Side-chain swaps in a minibinder against a Nudix hydrolase domain

Our target was a Nudix hydrolase domain-containing protein from Actinomycetes.

The target sequence: MAPTPDFIRDLRTHIGTADLWIPAVRGVVVRRHDGGAPLQEPEVLLVKRSDNGAWTVTSGILEPGEQPGEGAVREIEEETAVVARPVRVAGVFATHLVQYGNGDRCRYLDTVLEMEPVSGDPRVNDDESVEVGWYPVSALPEPLAEDQRMVIGWALDDGAPARLLTG

The starting binder, our first template: QLYGSLKQSPSELLFFHPVYKRQRERKKRKGKAGAPPTNTEQYFFELVKANPEFFDANPDLLFDEDDFQ

The predicted pose of the binder on its target:
Amino acid sequence: MAPTPDFIRDLRTHIGTADLWIPAVRGVVVRRHDGGAPLQEPEVLLVKRSDNGAWTVTSGILEPGEQPGEGAVREIEEETAVVARPVRVAGVFATHLVQYGNGDRCRYLDTVLEMEPVSGDPRVNDDESVEVGWYPVSALPEPLAEDQRMVIGWALDDGAPARLLTG
Amino acid sequence: QLYGSLKQSPSELLFFHPVYKRQRERKKRKGKAGAPPTNTEQYFFELVKANPEFFDANPDLLFDEDDFQ
Repeated sequence: MAPTPDFIRDLRTHIGTADLWIPAVRGVVVRRHDGGAPLQEPEVLLVKRSDNGAWTVTSGILEPGEQPGEGAVREIEEETAVVARPVRVAGVFATHLVQYGNGDRCRYLDTVLEMEPVSGDPRVNDDESVEVGWYPVSALPEPLAEDQRMVIGWALDDGAPARLLTG
Repeated sequence: QLYGSLKQSPSELLFFHPVYKRQRERKKRKGKAGAPPTNTEQYFFELVKANPEFFDANPDLLFDEDDFQ
């Protein structure tokens, strides 16, 4: 489980276990070329979580005042050592309530960004992941939750406007 | 590994300049103002080296020479 950010810990000293509404970002890093040559299909950067073994895109909580693009760059590097830049907003959605073992109750507003790598080879770069790699879109690793598949799909659909969920 | 040319990215410099500034400020707030550059900061430094006229073309942007090594 990722450590609770300092600003959340500070908020909790004032509000206890009240539900939090937190801005967050998902960075879907897509590469379409390797060494300048086009790939046969796009590949997505995924990390395997140490706590439950599930594969995910890179994601994290925005810090106060941090723009989603800035946060995505930071989280991608922290998790994978890759430097990436945002390409477009792929969509925005609110998560269901997430309830943690420490009593935290959070909902997130996720900005989903398609990201392009600019530097670095992916590697495990924090204690929260056990594996990192590029995976072709036709052979994504398992287990991979449906919301991860959704945001990957949004990022890959270059011709579509940014997605919004209703309901 | 570099995934593209550094010399042809003025918009990339404009995006990464505030990213670099935020990461520098984040280090200061966390009491890590002597820590080695992040990969992102190193990438930004390489962009600046590859585009030496960046600050001449963008005189309103601030740059702390102590961060550029």

Every structure and outcome here was a computational prediction, and none came from an assay.

We began with F15→L in the binder's first helix, where the phenylalanine rested against target V73 and P86. There was reason to expect weaker binding from this swap. Leucine reached R85 and P86 but left V73, probably because it filled that hydrophobic patch less well than a ring.

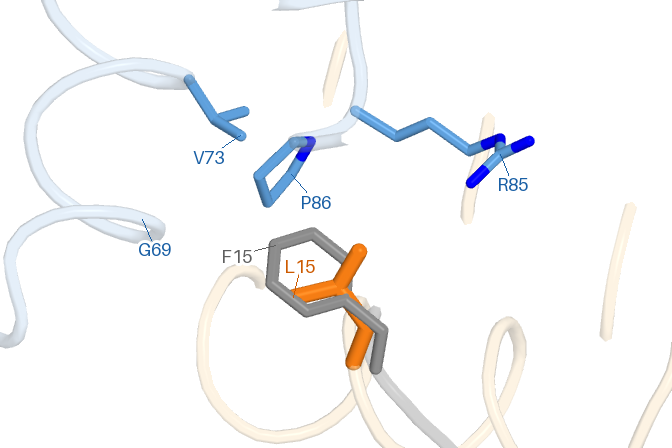
F15→L by target G69, V73, R85 and P86, with the old side chain gray, the new orange and the target blue. Here and below, any dashes link polar atoms that lie close in one sampled model; only those that persist from model to model count as bonds in the text.

Next came P10→L, at a proline in that helix with no lasting target contact. The complex was predicted to form less readily. Leucine made no steady contact either, while binder Q1 and Y3 lost backbone hydrogen bonds to the target. Perhaps proline's rigidity had helped position that N-terminal loop.

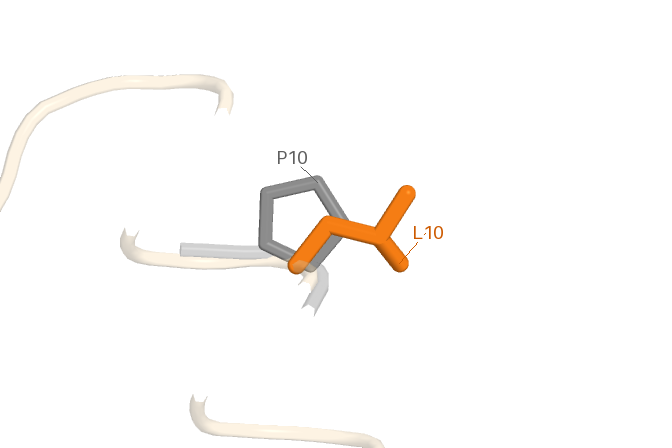
P10→L, with no target residue near enough to draw.

V19→Y replaced a first-helix valine lying against target E70 and V73. We could label this one affinity-reducing, by prediction. Tyrosine met V73 and R74, while binder R26 lost its salt bridge to target E78, suggesting that the bulky ring disturbed the helix's fit.

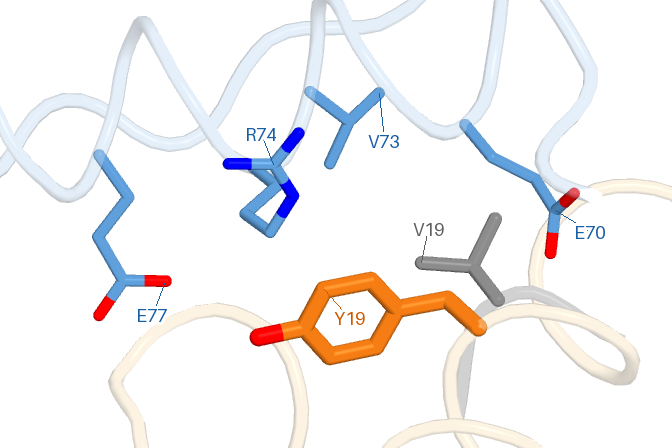
V19→Y beside target E70, V73, R74 and E77.

F15→N returned to the ring on target V73 and P86. Predicted binding went far down against the template. No reliable bound arrangement emerged, plausibly because a small polar amide was a poor partner for hydrophobic surface.

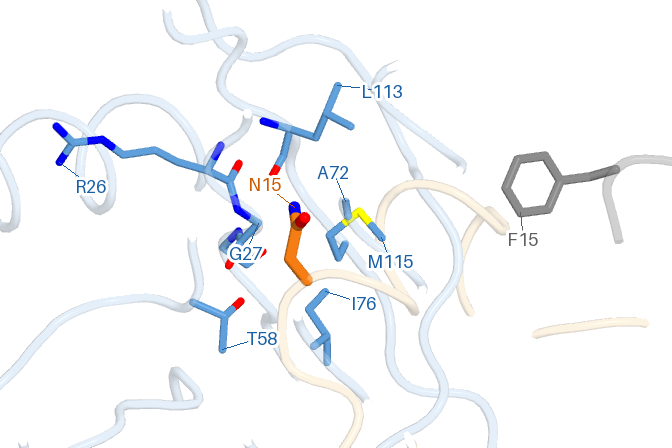
F15→N, overlaid on the template's pose, with target residues including V28, A72, I76 and L113.

L2→M changed a loop residue that only grazed target V118 and S119. The computed verdict on binding was neutral, and the template stayed. Methionine merely brushed V118, as suited a peripheral position. Binder Y3 lost hydrogen bonds to target V118 and G120 without evident cost.

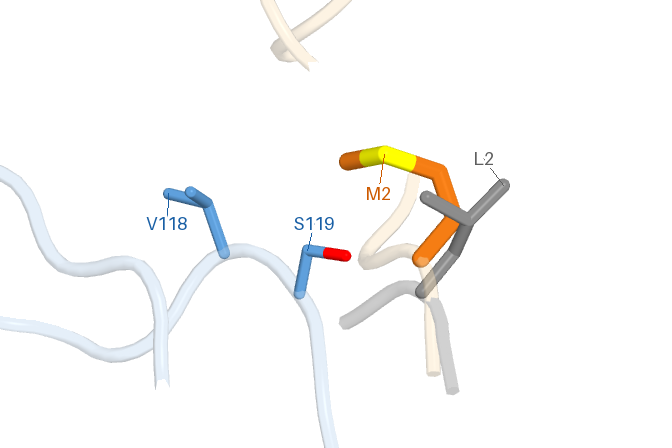
L2→M near target V118 and S119.

Then came R22→S + Y43→N. The arginine had hydrogen-bonded to the target's G65 backbone, touched E66 and formed a salt bridge with E70; the second-helix tyrosine had covered V83, V118 and S119. We had reason to expect much weaker binding. The model found no convincing complex. Losing either the charge pairing or the aromatic surface could have explained that.

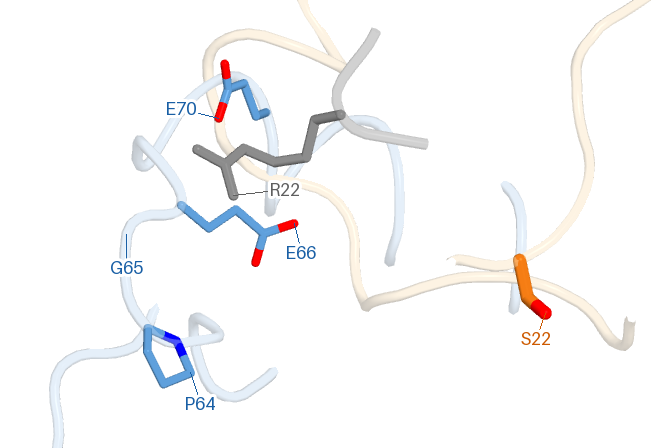
R22→S, overlaid on the template's pose, near target G65, E66 and E70.

In V19→G + N39→K, the valine had contacted target E70 and V73, and the second-helix asparagine had hydrogen-bonded to E77 and the A81 backbone. With these swaps, the modelled complex formed far less readily. Its geometry was uncertain. Glycine could have loosened the helix, or lysine misfit the asparagine's site, and we could not separate the two.

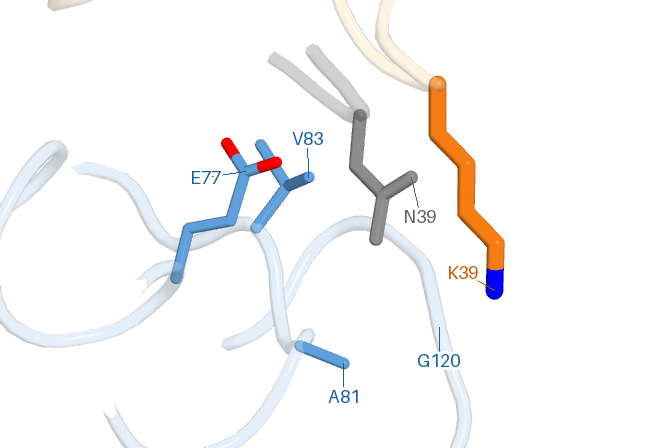
N39→K, overlaid on the template's pose, near target E77, A81, V83 and G120.

L2→E + N39→H changed the leucine skimming target V118 and S119 and the asparagine held by E77 and A81. The prediction marked the pair as affinity-reducing. Histidine kept E77 and traded the A81 hydrogen bond for one to R123. Glutamate found no steady partner, and binder Q1 and Y3 lost backbone bonds to the target. Either swap might have been responsible.

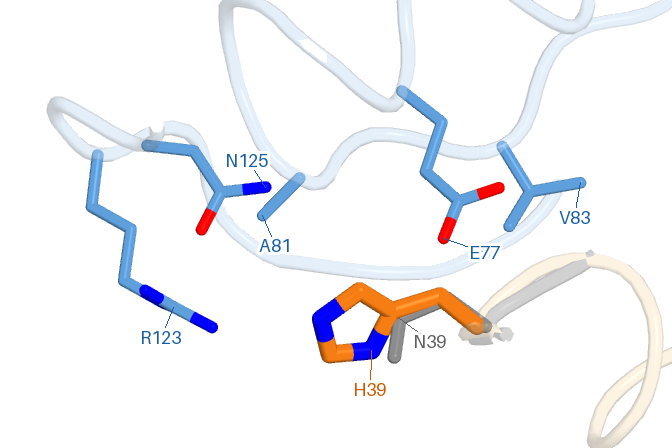
N39→H near target E77, A81, V83, R123 and N125.

Next was Y3→L + F16→Y. The loop tyrosine had lain along target P117 through G120, and the first-helix phenylalanine against V73, V83 and R85. Computed binding fell far below the template's. No trustworthy placement remained to inspect; the lost ring at 3 and a hydroxyl crowding the site at 16 were both plausible causes.

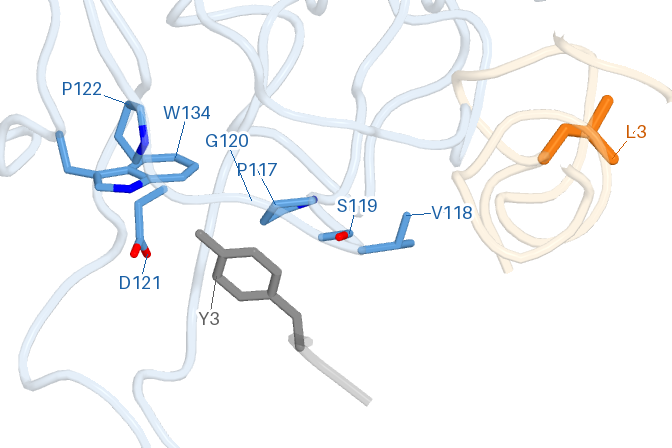
Y3→L, overlaid on the template's pose, near target P117 through P122 and W134.

F45→R + L62→T involved a second-helix residue and a loop residue, neither in steady contact with the target. Here the predicted verdict was favorable, and this design became the template. The new residues stayed off the target too, and binder V19 and R26 even lost some packing, so contacts did not explain the gain. Shedding hydrophobic side chains may have suited the binder's own fold.

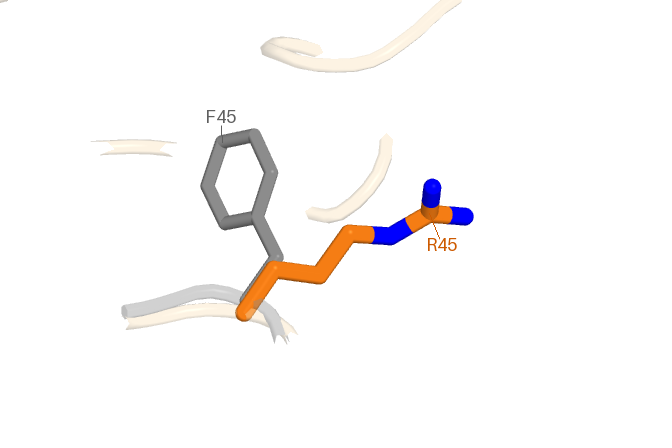
F45→R, with no target residue within drawing range.

F15→E replaced the ring that now touched target G69, V73 and P86. There was reason to expect far weaker binding. No dependable complex emerged. Burying a charge against hydrophobic surface was probably costly, especially near the target's acidic E70.

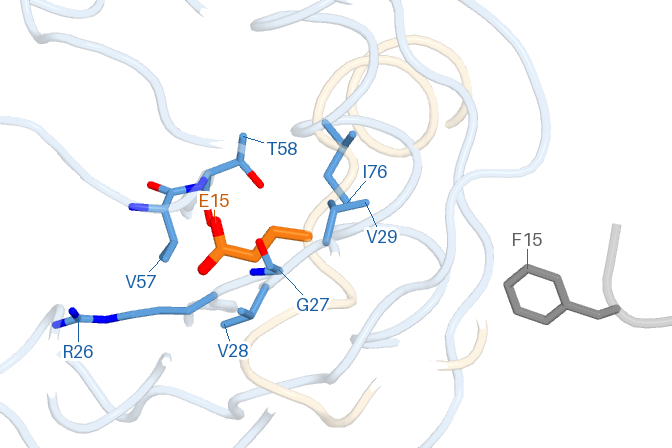
F15→E, overlaid on the template's pose, with target residues including V28, V29, V57 and I76.

Q8→A shortened a loop residue that just brushed target R85. Upon this swap, the complex was predicted to form more readily, and we carried it forward. Alanine held no steady contact, but binder R26 regained packing on target E63 and R74, and binder R29 formed a salt bridge with E63. The benefit seemed indirect, perhaps a shift in how the helix sat.

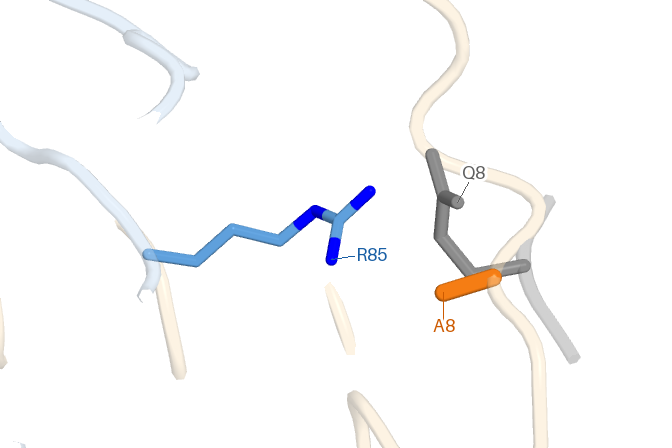
Q8→A near target R85.

V19→Y came up again on this template, with the valine against target E70 and V73. Its computed annotation was affinity-reducing. Tyrosine retained both partners, but binder R26 again lost its E78 salt bridge, along with packing on E63 and R74. As before, bulk here appeared to disturb contacts farther along the helix.

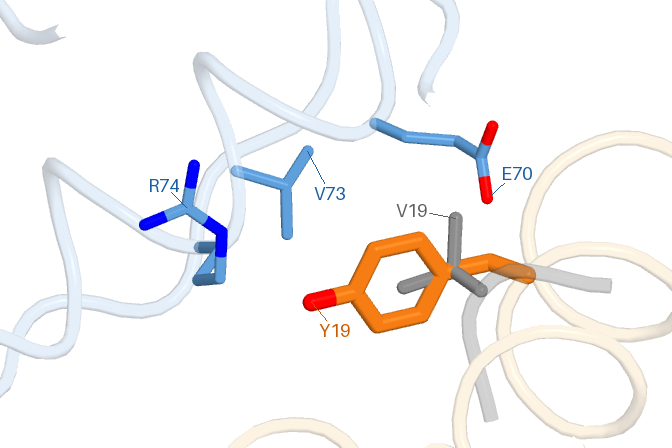
V19→Y near target E70, V73 and R74.

L2→M + N39→Q revisited the leucine at the edge of target V118 and S119 and the asparagine bonded to E77 and A81. Predicted binding was down against the template. Methionine settled on S119, and glutamine kept the asparagine's partners and added R123, while binder Q1 lost a hydrogen bond to target D121. Since L2→M alone had been neutral on an earlier template, the longer amide was the likelier cause, though the contacts did not show why.

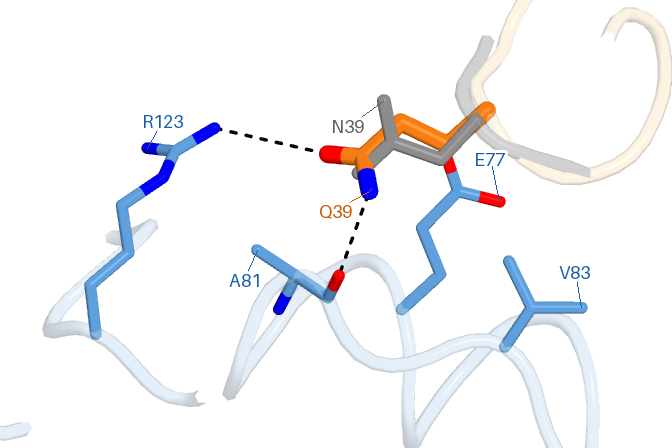
N39→Q near target E77, A81, V83 and R123.

Y3→F removed the hydroxyl from a tyrosine that spanned target P117 through G120 and W134, hydrogen-bonding to the V118 and G120 backbones. The modelled verdict was strongly unfavorable. Phenylalanine touched only V118, and binder Q1 and R29 lost their bonds to target G120 and E63, respectively. The hydroxyl probably helped seat the ring, although L2→M had lost Y3's hydrogen bonds harmlessly, so the lost packing may have mattered more.

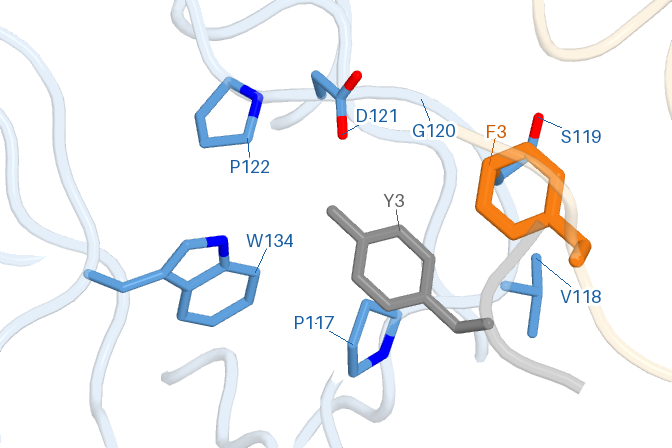
Y3→F near target P117 through P122 and W134.

In E12→R + F15→M, the first-helix glutamate had lain against target R85, and the phenylalanine against G69, V73 and P86. We had grounds to expect much weaker binding. The model could not place the binder with confidence. Arginine might have repelled R85, and methionine lacked the ring, but neither was tested alone.

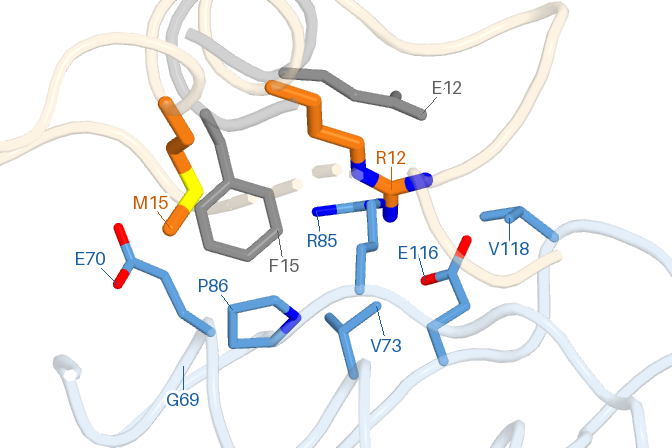
E12→R + F15→M, overlaid on the template's pose, with target residues including V73, R85 and P86.

P18→R replaced a first-helix proline that hardly reached target E70. With it, the modelled complex formed more readily, giving a new template. Arginine lay against E70 and made a salt bridge, while binder T40 gained contact with target V83. The complementary charge probably helped, and removing a mid-helix proline may have too.

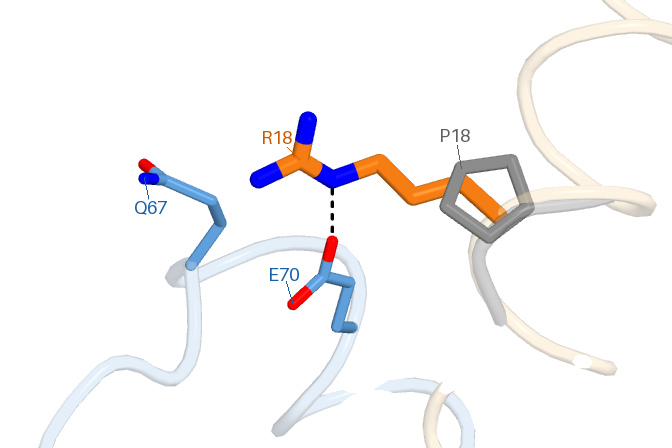
P18→R near target Q67 and E70.

That design was the best overall. It carried Q8→A + P18→R + F45→R + L62→T, and was predicted to bind far better than the start, with a confidently modelled interface.

Its sequence: QLYGSLKASPSELLFFHRVYKRQRERKKRKGKAGAPPTNTEQYFRELVKANPEFFDANPDLTFDEDDFQ

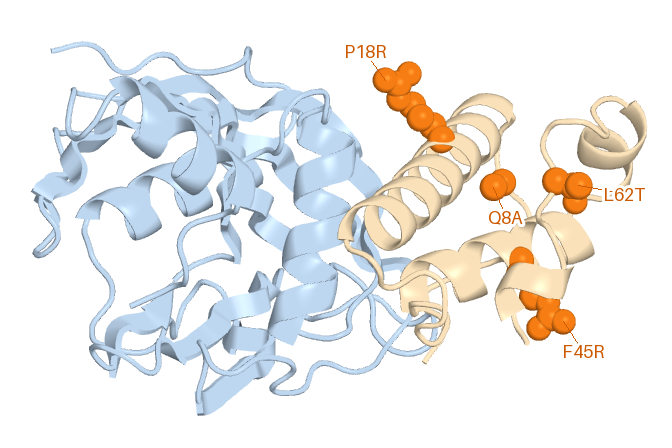
The final complex, with the target pale blue, the binder pale orange and the changed side chains as orange spheres.

So what did this target want? The predictions favored phenylalanine at binder position 15 over target V73 and P86, tyrosine with its hydroxyl at 3 along P117 through G120, and compact valine at 19. They favored positive charge toward the target's acidic patch, with R18 and R22 at E70, R26 at E63 and E78, and R29 at E63, though only R18 was tested alone. Binder E12 at target R85, F16 and Y43 around V83, and N39 and T40 at E77 also carried the modelled interface, but these were changed only in pairs or not at all.

Away from the interface, the predictions favored keeping P10, using alanine at 8, and making 45 and 62 polar together. They argued against smaller or polar residues at 15, a bulky ring at 19, phenylalanine at 3 and, less certainly, longer side chains at 39.